Fitting a nanobody to a polar face of an ester cyclase

How do you grip a surface made largely of arginines, threonines and backbone? That is the problem at this strand-and-loop site on an ester cyclase from Actinomycetes, where a binder must compete with water for polar groups. All structures and binding outcomes here come from computation, and none has been measured.

Target: MLATQIHQRQWKAVEKYDWEDMRSLYHPDYIYTDNTGTQFPETDTPVAVMRHLHTAFPDVRFSYQDFHSGKADTVSVVEVVCRGTHLGPLGDIPPTGRTVVSHACHVIEVRDRLIYRERDYFDTLSILRQIGAASGR

Starting nanobody: EVQLVESGGGLVQPGRSLTLSCAASGFTGESLAMGWYRQAPGKQRELVAAINDEYKAYADSVKGRFTISRDNAKNSIYLQMNSLRPEDTALYYCARQEELEDDEVKEYWGQGTQVTVSS

Numbering runs sequentially along each chain, without an antibody scheme. Every mutation is in the binder, and each mutant is built on and compared with the current lead, initially the starting nanobody.

1. Q97E changes a CDR3 glutamine that rests against target R98 and T99 and hydrogen-bonds to that threonine's backbone and side chain. Carrying Q97E, the binder is predicted to bind worse than the current lead. No reliable pose emerges, but a charge may be costly to bury here, even near an arginine.

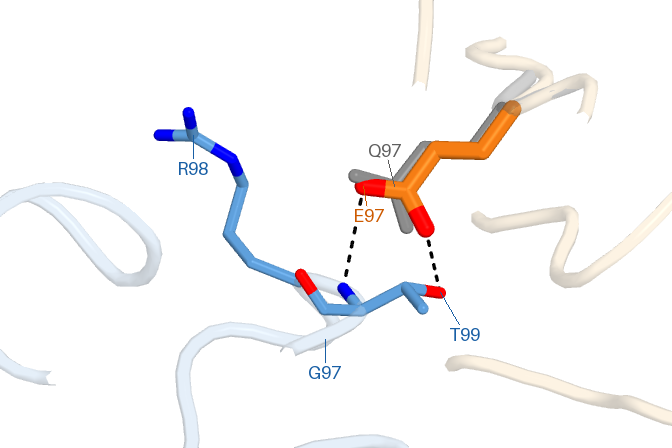
Q97E beside target G97, R98 and T99, with the old side chain gray, the new one orange and target residues blue. In every panel, a dashed line is a polar contact in that particular model; the text goes by what most predictions agree on, which may be fewer bonds.

2. Q97G and V105P remove that glutamine's side chain and replace a CDR3 valine lying against target T99. The pair weakens predicted affinity. The model cannot place this mutant with confidence, and either mutation could be responsible, since glycine and proline both alter backbone preferences.

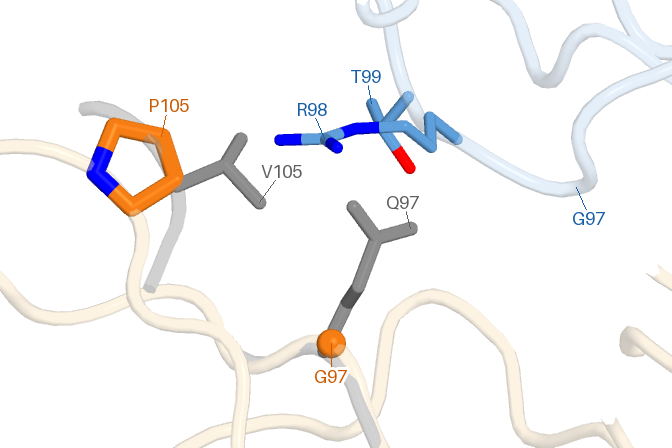
Q97G and V105P laid onto the earlier design's pose, with target G97, R98 and T99.

3. Q97G now comes alone, deleting the side chain that meets target R98 and T99. This mutant is computed to be affinity-lowering. Its pose is uncertain, but the glycine hurts without the proline, plausibly by leaving a gap over target T99.

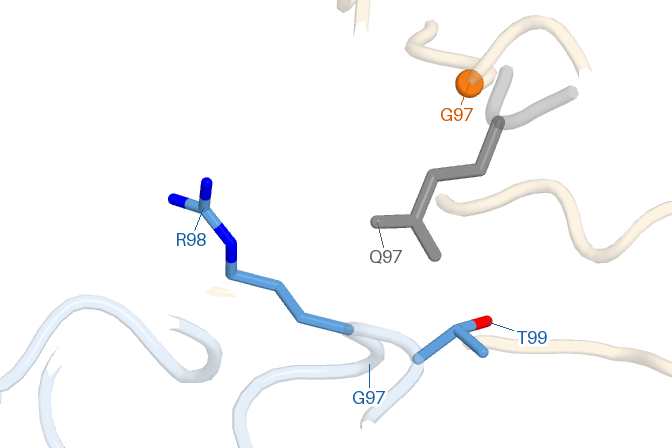
Q97G superimposed on the earlier design's pose, with target G97, R98 and T99.

4. V105T swaps a methyl for a hydroxyl on the valine touching target T99. The predicted outcome is a loss of binding. There is no dependable pose to inspect, but the two side chains are so alike in shape that polarity is the likely cause.

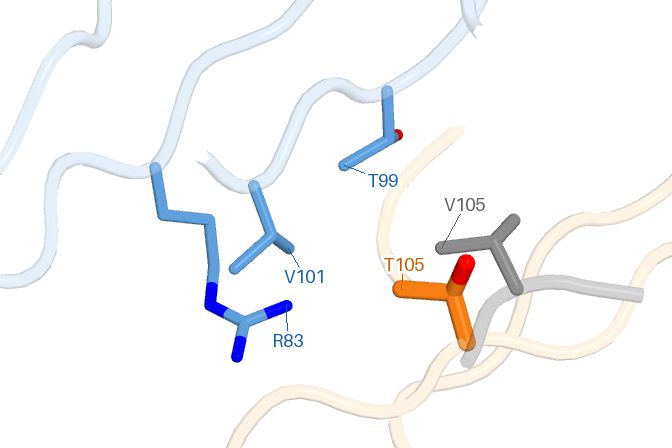
V105T with target R83, T99 and V101.

5. E54W replaces a CDR2 glutamate that forms a salt bridge with target R61. With this mutation, the binder is expected to bind less well than the current lead. Its placement is unresolved, so tryptophan's bulk and the lost charge both remain possible explanations.

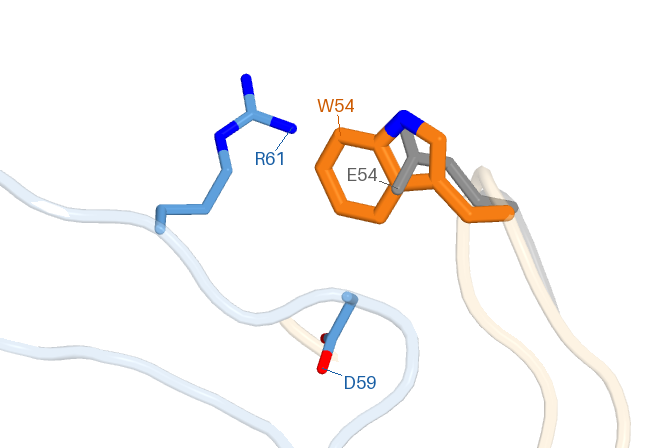
E54W with target D59 and R61.

6. D103T removes a CDR3 aspartate's salt bridge to target R83. It leaves predicted affinity about as it is. The threonine only grazes target R83, V101 and H103, suggesting that the bridge adds little net benefit. The current lead keeps its aspartate.

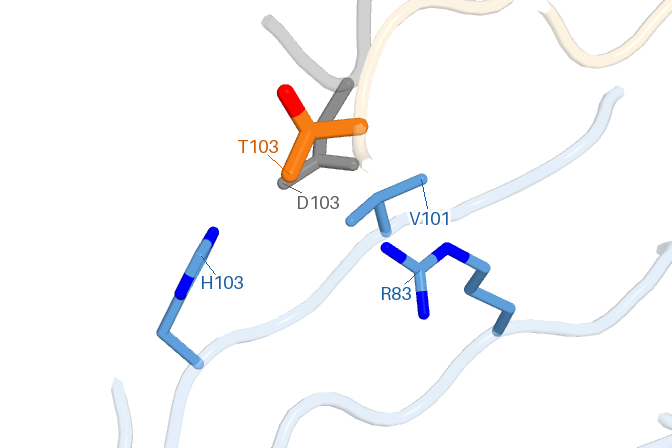
D103T with target R83, V101 and H103.

7. L32I reshapes a CDR1 leucine lying against target T99, while E107D shortens a CDR3 glutamate paired with target R98. The double mutant is modelled as affinity-lowering, with no trustworthy pose. Aspartate may fall short of the arginine, or isoleucine may fit poorly; the effects cannot be separated.

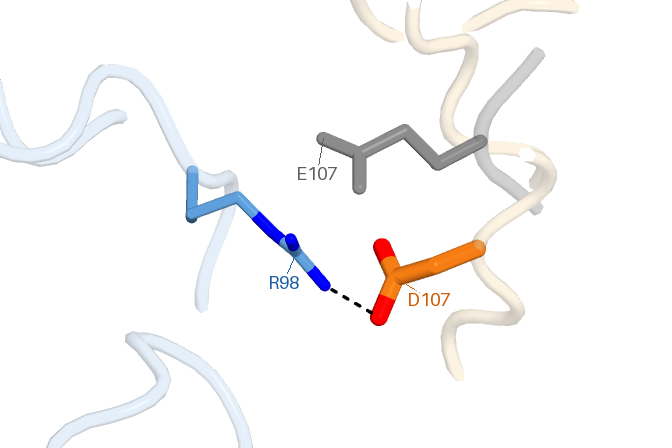
E107D with target R98.

8. L32Q and E54V replace the leucine on target T99 and the glutamate paired with target R61. The computed outcome is no real change in binding, and neither is kept. Binder Q32 still touches target T99 and hydrogen-bonds to target R61, while binder V54 meets target P58 and D59. Binder E99 gains a salt bridge to target R61 and packing against target R83, and binder Q97 bonds to the backbone of target G97. Meanwhile, binder Y55 loses its hydrogen bond to target P58's backbone and its contact with target D59. These changes may simply cancel.

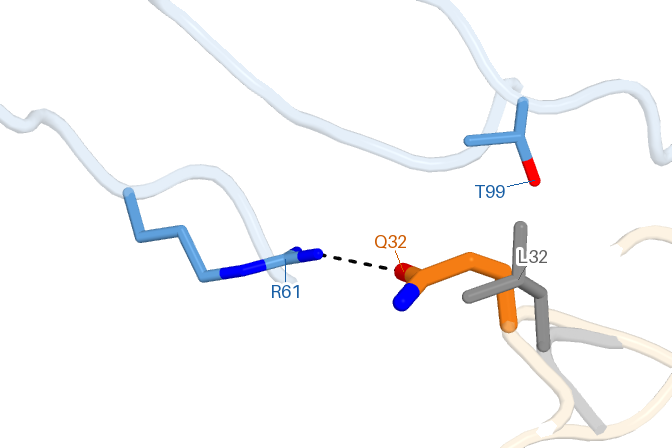
L32Q with target R61 and T99.

9. E99I puts a hydrophobic residue in place of a CDR3 glutamate salt-bridged to target R83. Carrying E99I, the binder is predicted to bind far better, and it becomes the current lead. The isoleucine packs against target R83, although binder N52 loses its hydrogen bond to target T85 and binder E54 its bridge to target R61. Arginine has a long hydrocarbon stem, and covering it probably pays better than stripping water from a glutamate.

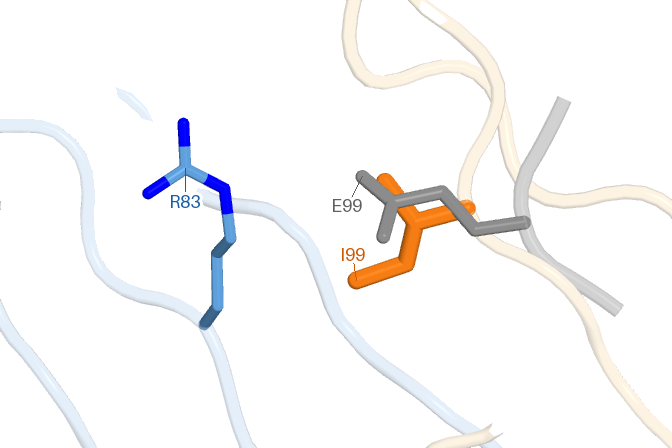
E99I with target R83.

10. A33P changes a CDR1 alanine that only brushes target T85. It improves predicted affinity and joins E99I in the current lead. Proline settles against that threonine, so better packing is a likely reason, perhaps helped by a stiffer loop.

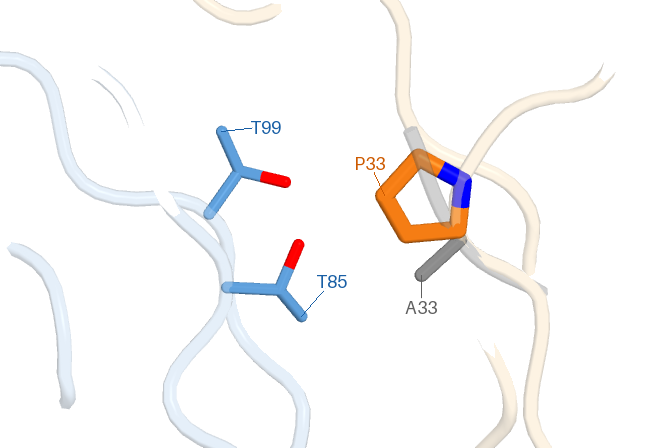
A33P with target T85 and T99.

11. Q97H and I99W put aromatic rings in place of the glutamine on target R98 and T99 and the isoleucine now covering target R83, T99 and V101. This mutant is predicted to be strongly affinity-lowering. No convincing pose is found; crowding around target T99 is plausible, but neither ring can be blamed individually.

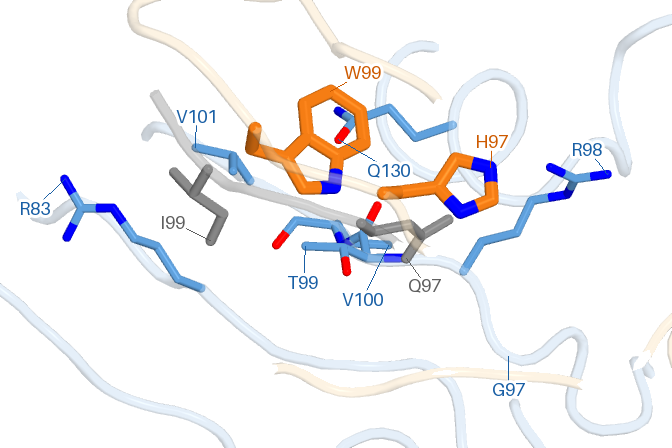
Q97H and I99W laid onto the earlier design's pose, with target residues including R83, R98, T99 and V101.

12. V105T returns on the current lead, where the valine still rests on target T99. The predicted outcome is a large loss of binding. The new threonine hardly reaches that residue, and added contact between binder L47 and target P95 evidently does not compensate. As in mutant 4, the position seems to need nonpolar packing.

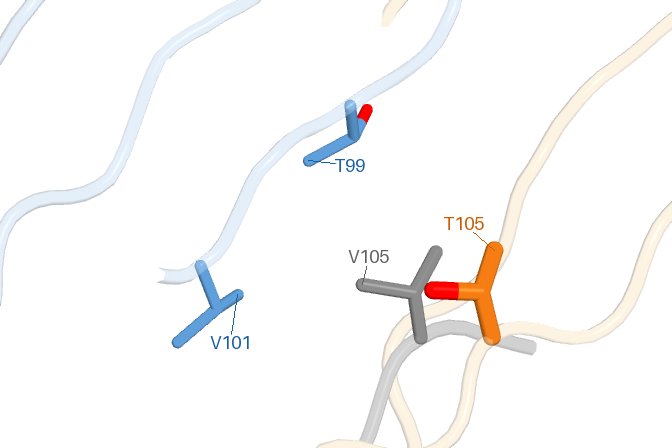
V105T with target T99 and V101.

13. Q97N shortens the amide side chain that touches target R98 and hydrogen-bonds to target T99. With Q97N, the binder is expected to bind like the current lead, which stays unchanged. Asparagine retains only the packing on target T99. The hydrogen bonds thus look dispensable, provided a suitably sized neutral side chain fills the space.

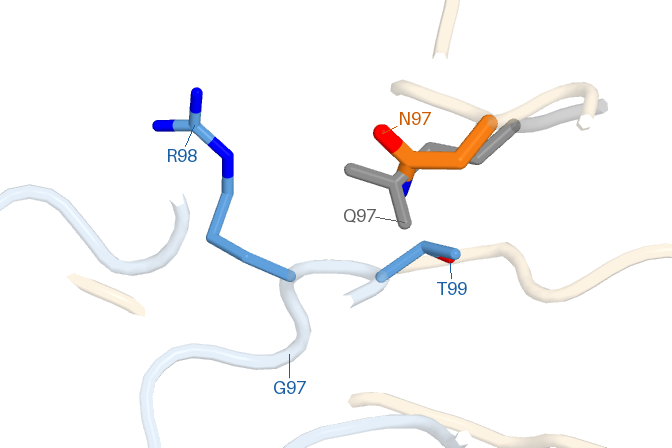
Q97N with target G97, R98 and T99.

14. N52A removes a CDR2 hydrogen bond to target D59, and Q97N again shortens the glutamine on target R98 and T99. Together they improve predicted affinity, and both enter the current lead. Binder A52 sits against target T85, while binder N97 touches target T99 and hydrogen-bonds to it and to the backbone of target G97. Binder D53 also ends up near target D59, a possible repulsion. Since Q97N alone is neutral, the gain probably comes from N52A's nonpolar contact or from the two mutations cooperating.

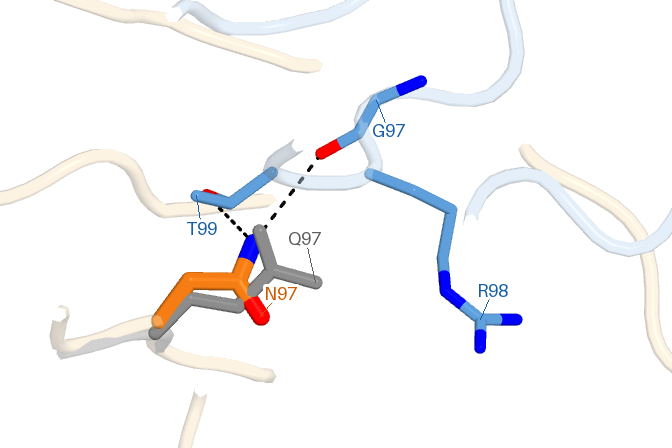
Q97N in the double mutant, with target G97, R98 and T99.

15. D102N neutralizes a CDR3 aspartate with no persistent target contact. The mutant is computed to be affinity-preserving and is not carried forward. Asparagine finds no lasting partner either, which probably explains the indifference.

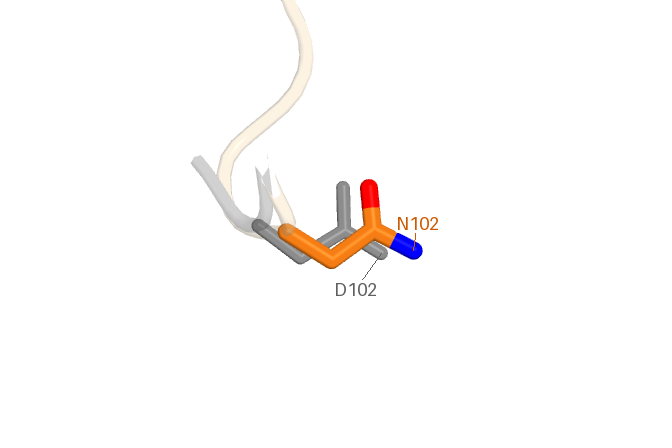
D102N, with no target residue near enough to draw.

The best design overall carries A33P, N52A, Q97N and E99I. It is predicted to bind far better than the starting nanobody, with a confidently modelled interface.

Final nanobody: EVQLVESGGGLVQPGRSLTLSCAASGFTGESLPMGWYRQAPGKQRELVAAIADEYKAYADSVKGRFTISRDNAKNSIYLQMNSLRPEDTALYYCARNEILEDDEVKEYWGQGTQVTVSS

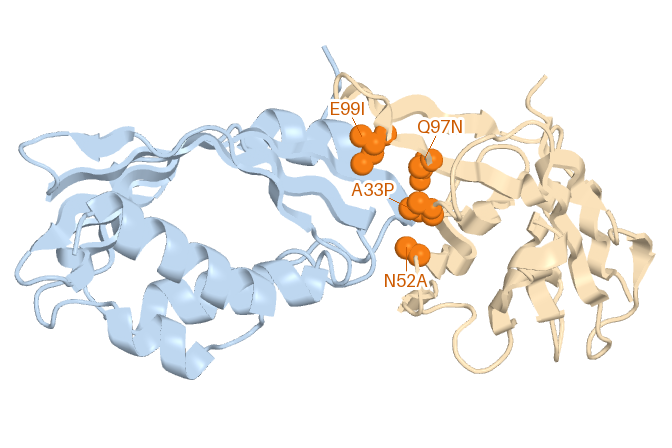
The final complex, with the target pale blue, the binder pale orange and side chains that differ from the start as orange spheres.

So what does this target want? The predictions favor compact nonpolar side chains against its polar strands: binder I99 across target R83, T99 and V101, binder V105 on target T99, and binder P33 and A52 on target T85. At binder position 97 they favor a neutral amide, either glutamine or asparagine.

Around that core, binder Y37 hydrogen-bonds to the backbone of target T96, and binder L47, Y55 and A57 cover neighboring target loops, though none of these positions is tested. Binder D103 and E107 pair with target R83 and R98, respectively. The former looks replaceable, while the latter is never mutated alone.

The predictions argue against glutamate or glycine at binder position 97, threonine at 105, tryptophan at 54, and the pairs Q97H with I99W and L32I with E107D. They also caution against answering every arginine with an acid: at target R83, they favor hydrophobic packing from binder position 99.